# Nanobody recognition of a deazaflavin-dependent nitroreductase family protein

The starting design is a nanobody modelled against a deazaflavin-dependent nitroreductase family protein from the Terrabacteria group.

Target sequence: MAIYRATDGRLAGHELGLALCLLTTTGRKSGLSRTTPLIFMADDARLVLVASQGGLPTHPMWFLNLRANPDVRVQIRAQTRSMRARVADETERTQLWPRLTAHNPRWARYQSWTDRVIPVVICEPT

Starting nanobody: QVQLVESGGGLVQAGGSLRLSCAASGFTFSLYTMAWFRRAPGKEREFVAAIQLALGPTYYADSVKGRFTISRDHAKNTVSLQMNSLRPEDTAVYYCAARQIDDGFGRSASLYDYWGQGTRVTVSA

Residues belong to the nanobody unless labelled as the target's. CDR3 supplies much of the interface: I101 lies on target strand residues P37 and I39, D102 hydrogen-bonds to the target's S52–G54 loop, D103 rests against target P60 and W62, and D113 forms salt bridges with target helix residues R106 and R109. In CDR1, T28 and Y32 hydrogen-bond to target E15, while CDR2 residues Q52 and L55 cover target P37.

All structures and binding outcomes here are computational estimates, and none has been measured.

## D103R

D103R gives a large predicted loss against the start. The aspartate fits against target P60 and W62 and hydrogen-bonds to the target M61 backbone, whereas the variant cannot be placed reliably. A long, positive side chain probably suits this site poorly.

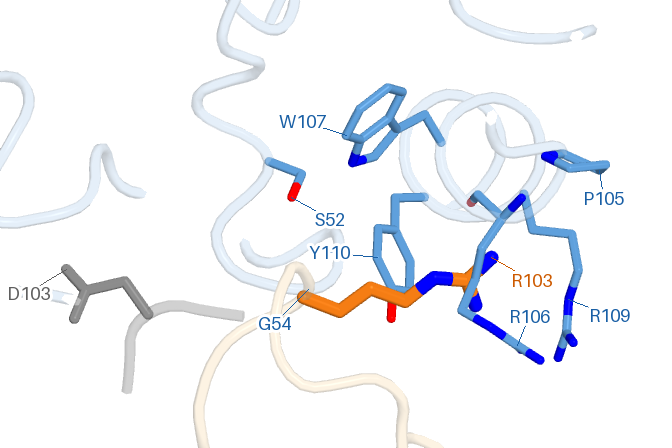
D103R overlaid on the starting pose near target S52, R106 and Y110, with the old side chain gray, the new one orange and target residues blue. Each close-up shows one of several predicted models, with close polar atoms joined by dashes; the discussion ignores those that don't recur across predictions.

## Q100L/G104S

A large predicted gain makes Q100L/G104S the current lead. Leucine gives up glutamine's contact with target I39 and hydrogen bond to target N104, but keeps target R106 and reaches target L18. Serine adds contact with target Q53, and R99 gains a hydrogen bond to target Y110. Better hydrophobic packing may contribute, although neither mutation is tested alone.

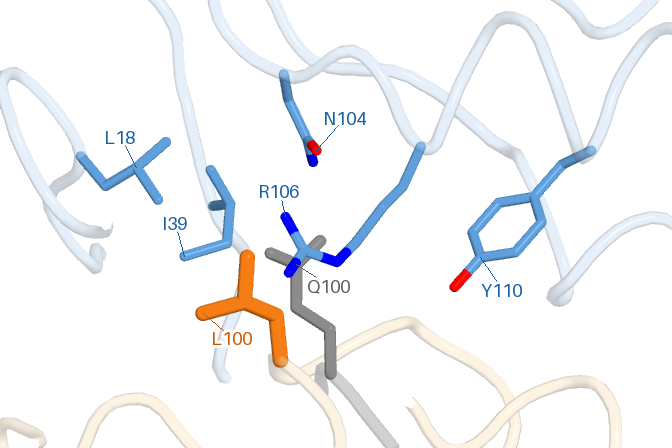
Q100L beside target L18, I39, N104 and R106.

## Y114N

Y114N brings a predicted loss. The tyrosine, at the end of CDR3, only grazes target H14 and R106, and asparagine holds no lasting contact. Even a peripheral aromatic ring may help support the interface.

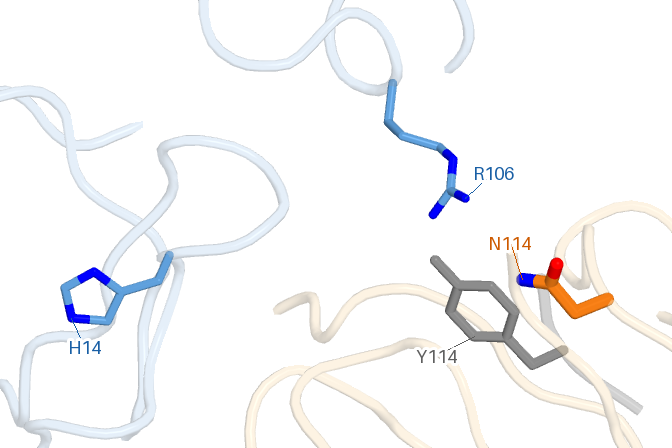
Y114N near target H14 and R106.

## D103Q/S110G

For D103Q/S110G, the result is a predicted loss. Glutamine reaches target L38 and adds hydrogen bonds to target V50 and S52, but drops aspartate's bond to target W62. Position 110 still just brushes target W113. Extra contacts do not necessarily make a better design.

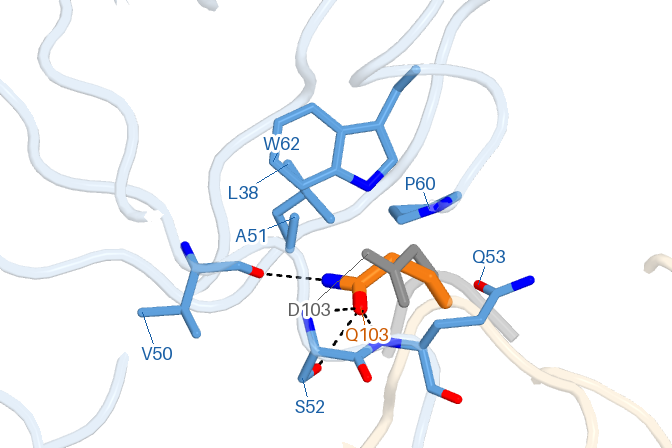
D103Q among target L38, S52, Q53 and W62.

## S104L/Y114S

S104L/Y114S produces a large predicted loss. Leucine extends position 104's contact from target Q53 to target G54 and L56, while S114 loses tyrosine's light contacts. Removing the ring plausibly contributes, as in Y114N, and leucine's share is unresolved.

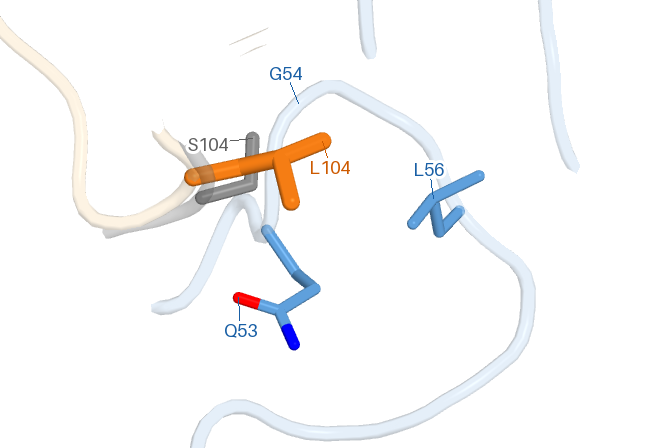
S104L beside target Q53, G54 and L56.

## G26E/L100I/D102T

A predicted loss follows G26E/L100I/D102T. E26 finds no stable partner, and I100 exchanges target L18 for target E15 and I39. Threonine preserves aspartate's hydrogen bonds to target S52 and G54 but removes its charge. T28 and R99 also lose hydrogen bonds, so the cost may be distributed.

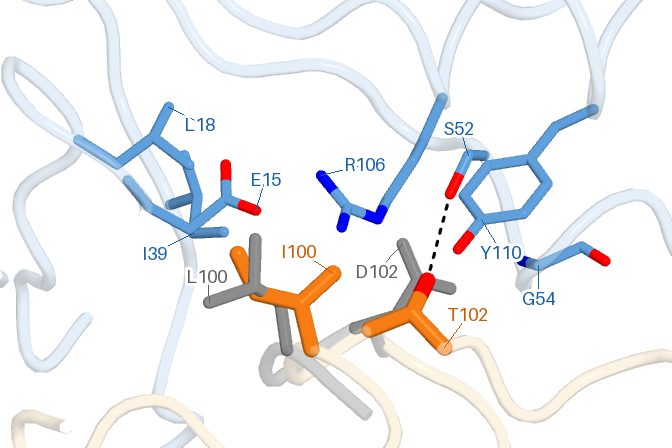
D102T and L100I near target E15, I39, S52 and G54.

## S110R

S110R yields a predicted gain and joins the current lead. Serine scarcely reaches W113 on the target helix, whereas arginine lies against it. The positive guanidinium group may form a cation–π interaction with the indole ring.

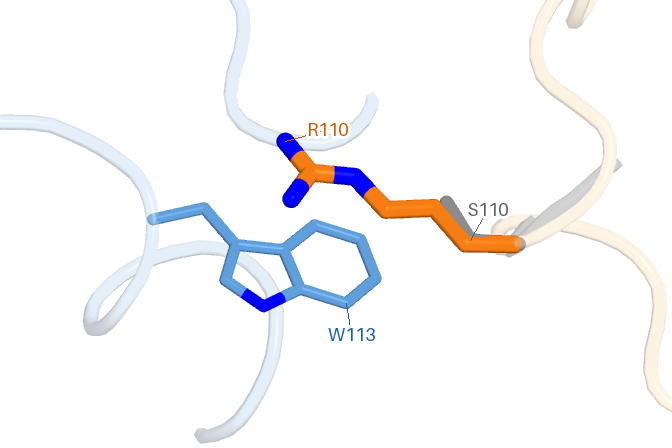
S110R beside target W113.

## S30A/D102G/R110Q

With S30A/D102G/R110Q, the predicted loss is large. Glycine forfeits D102's hydrogen bonds to target S52 and G54 and its packing against target Y110, and Y32 disengages from target E15. Since A30 remains marginal and Q110 still meets target W113, the missing aspartate is a likely contributor, though arginine's charge is also gone.

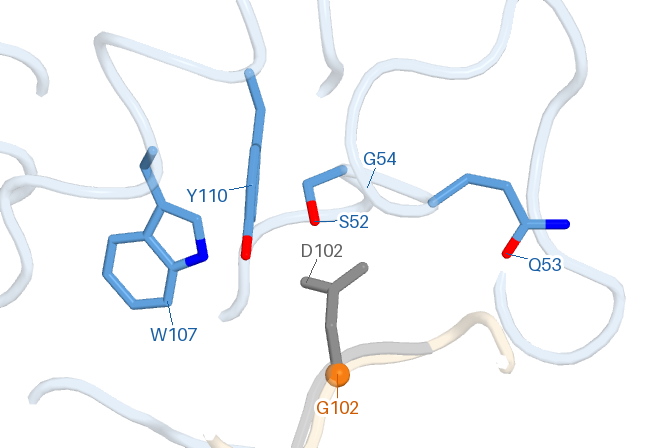
D102G near target S52, G54 and Y110.

## F27K/T28E/I101Y

F27K/T28E/I101Y incurs a large predicted loss. Position 27 stays peripheral, but E28 loses threonine's backbone hydrogen bond to target E15 and puts a negative charge beside that glutamate, suggesting repulsion. Y101 retains isoleucine's packing partners and adds a hydrogen bond to the target P37 backbone, while the nanobody as a whole moves.

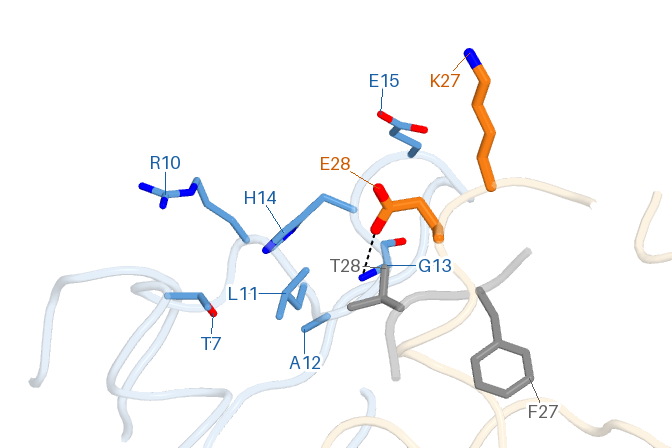
T28E and F27K alongside target G13, H14 and E15.

## R99N/I101L

The pair R99N/I101L registers a predicted loss. Asparagine lacks arginine's hydrogen bond to target Y110. Leucine meets target L20 and P37 as isoleucine does, but neighbouring D102 loses its bond to target S52, possibly through a small rearrangement of CDR3.

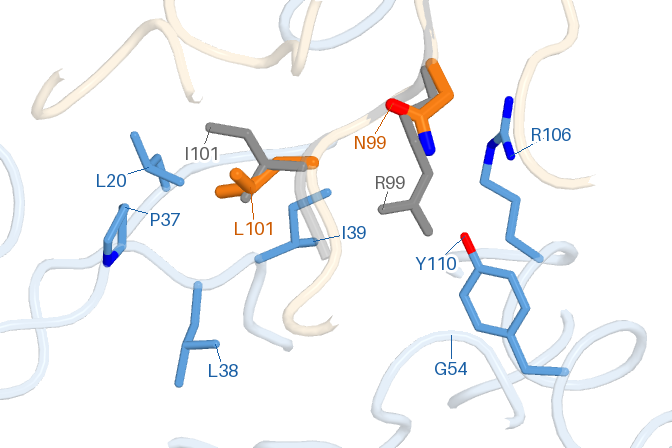
I101L and R99N near target L20, P37, R106 and Y110.

## Y32W/D103T/L111F

Y32W/D103T/L111F leads to a predicted loss. W32 abandons tyrosine's hydrogen bond and packing with target E15. T103 still touches target W62 but loses the hydrogen bond to it and the contact with target P60, while F111 lacks leucine's contact with target Y110. The binding orientation changes too, and no single cause can be separated.

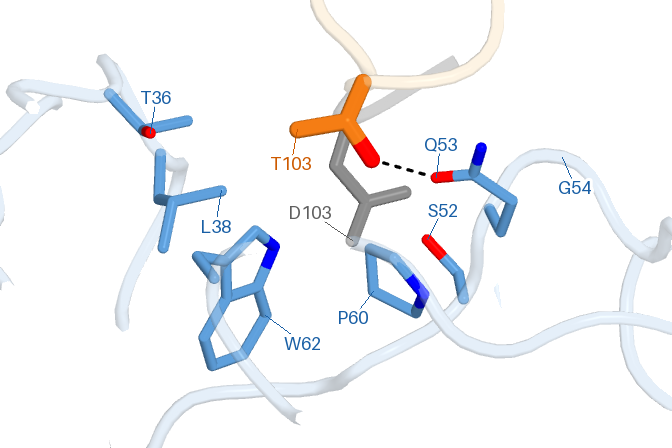
D103T beside target Q53, P60 and W62.

## A54V/I101D/F105V

A large predicted loss accompanies A54V/I101D/F105V. V54 gains contact with target Y4 and P37, and position 105 remains unengaged. D101 loses target L20 and sets a carboxylate against nonpolar target P37, probably at a desolvation cost. The nanobody repositions, breaking CDR1 hydrogen bonds to target E15.

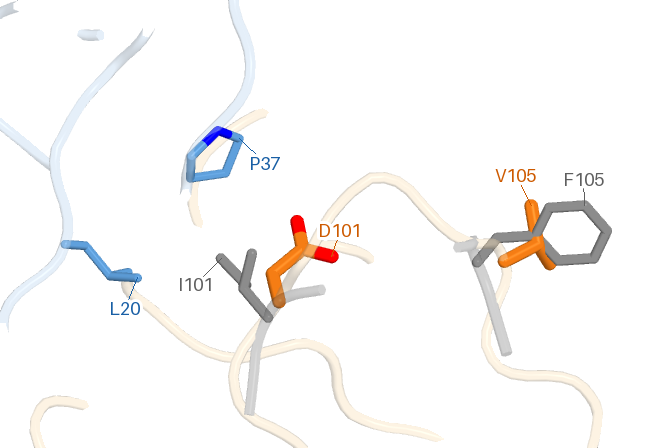
I101D and F105V with target L20 and P37.

## L53V/P57D

L53V/P57D leaves the prediction essentially unchanged, and the current lead stands. Neither CDR2 position engages the target consistently before or after mutation, which probably explains the tolerance.

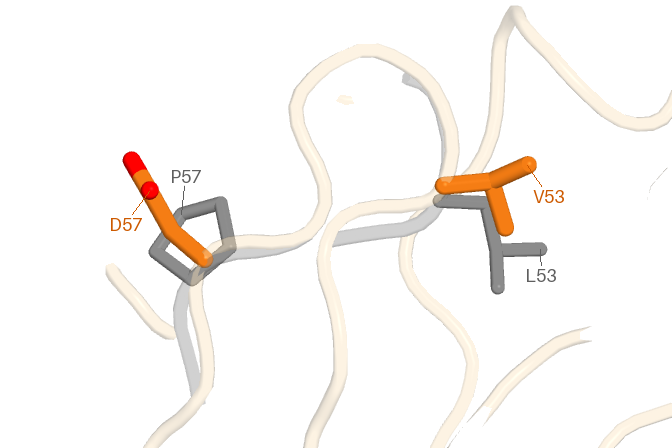
L53V and P57D, with no target residue near enough to draw.

## S30W/A54L/D102W

S30W/A54L/D102W results in a large predicted loss. W30 and L54 turn glancing contacts into packing around target Y4. W102 lies against target I39, R106 and Y110 but sacrifices aspartate's hydrogen bonds to target S52 and G54. The nanobody is displaced, and added bulk seems a poor substitute for those polar interactions.

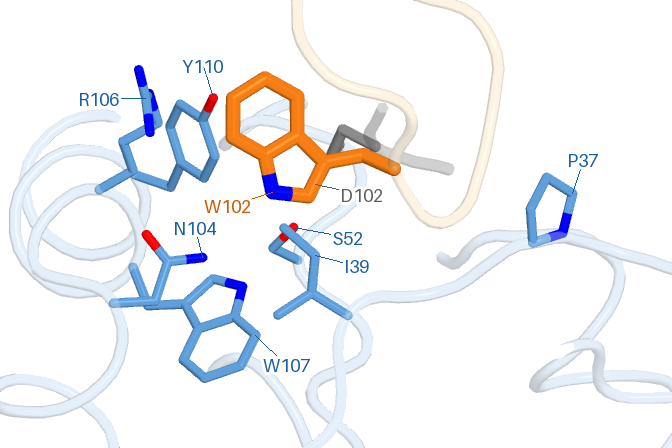
D102W among target I39, S52, R106 and Y110.

## L53V/R99Y

The prediction for L53V/R99Y is about level with the current lead, which is retained. V53 stays out of contact, and Y99 replaces arginine's hydrogen bond to target Y110 with a light touch on target G54 and Y110. That bond appears dispensable, at least with tyrosine here.

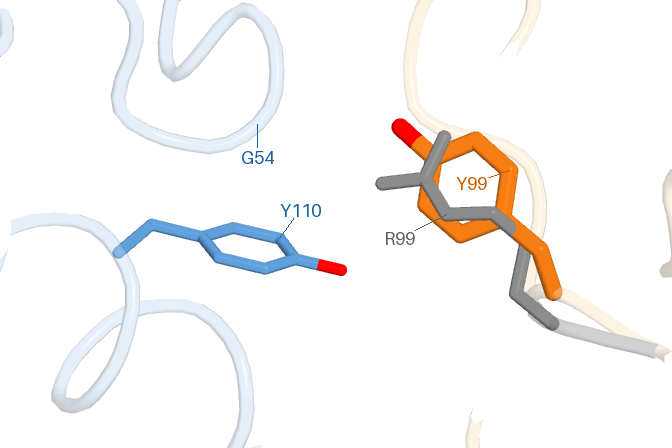
R99Y near target G54 and Y110.

## P57D/R99Y/F105P

P57D/R99Y/F105P delivers a predicted gain and becomes the current lead. Positions 57 and 105 remain unengaged, and Y99 merely skims target Y110 in place of a hydrogen bond, so direct contacts do not explain the result. Elsewhere, V2 and G26 engage target H14, and D102 bonds to the target Q53 backbone. Proline may favorably constrain CDR3, but it is not tested alone.

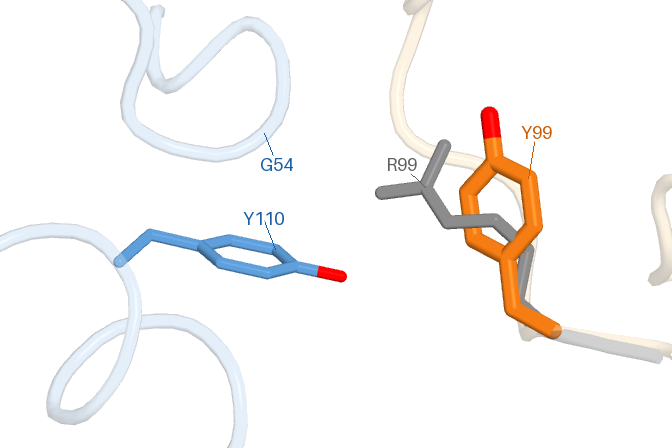
R99Y with target G54 and Y110.

## R110F

R110F shows a predicted loss. Phenylalanine packs against target W113 as arginine does, yet the nanobody shifts and V2 and G26 release target H14. Contact with the indole alone seems insufficient, and arginine's charge or flexibility may matter.

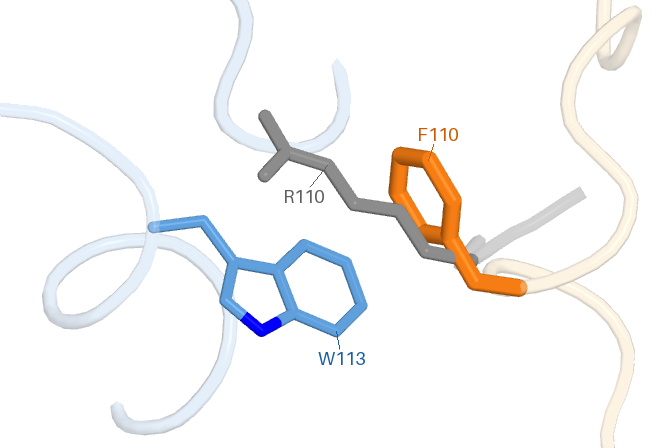
R110F beside target W113.

## S30N/D113A

The outcome of S30N/D113A is a predicted loss. Position 30 trades a faint contact with target L20 for packing against target L11, while alanine removes the salt bridges to target R106 and R109. Lost charge pairing is the likelier cause, although contacts with target H14 and E15 also lapse.

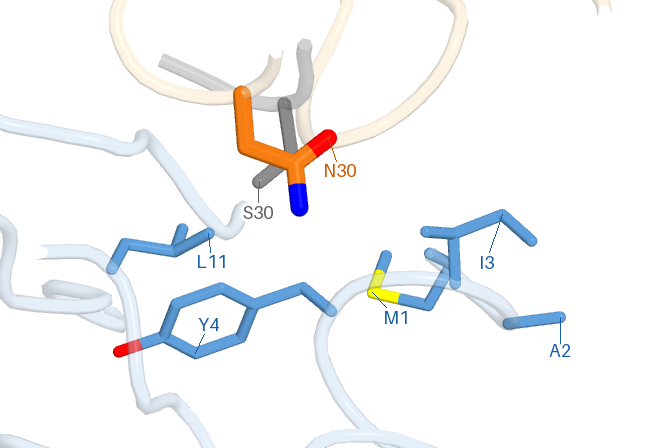
S30N near target I3, Y4 and L11.

## The final design

The best design carries P57D/R99Y/Q100L/G104S/F105P/S110R. It shows a large predicted gain over the start, and its interface is modelled with confidence.

Final nanobody: QVQLVESGGGLVQAGGSLRLSCAASGFTFSLYTMAWFRRAPGKEREFVAAIQLALGDTYYADSVKGRFTISRDHAKNTVSLQMNSLRPEDTAVYYCAAYLIDDSPGRSARLYDYWGQGTRVTVSA

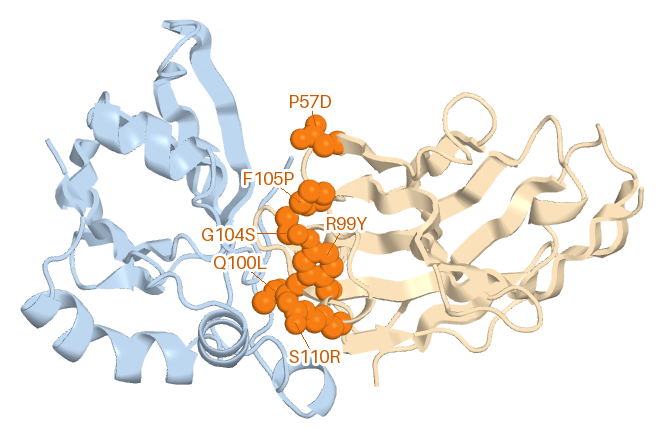
The final complex, with the target pale blue, the nanobody pale orange and side chains that differ from the start as orange spheres.

## What this target wants from a binder

The predictions favor a CDR3 that combines aliphatic packing with short acidic side chains. L100 and I101 cover the nonpolar surface of target L18, P37 and I39, with leucine favored together with serine at 104. D102 hydrogen-bonds to the target's S52–G54 loop, and D103 to target W62. Along the target helix, the preferred partners are arginine at 110 for target W113 and aspartate at 113 for target R106 and R109. In CDR1, T28 and Y32 supply hydrogen bonds to target E15.

Single mutations argue against arginine at 103, phenylalanine at 110 and asparagine in place of Y114. Combined mutations suggest, less directly, avoiding acids at 28 and 101, glycine or tryptophan at 102, and loss of the charge at 113. Positions 53 and 57 tolerate the substitutions tried. Overall, the predictions favor preserving well-matched polar contacts over adding bulk.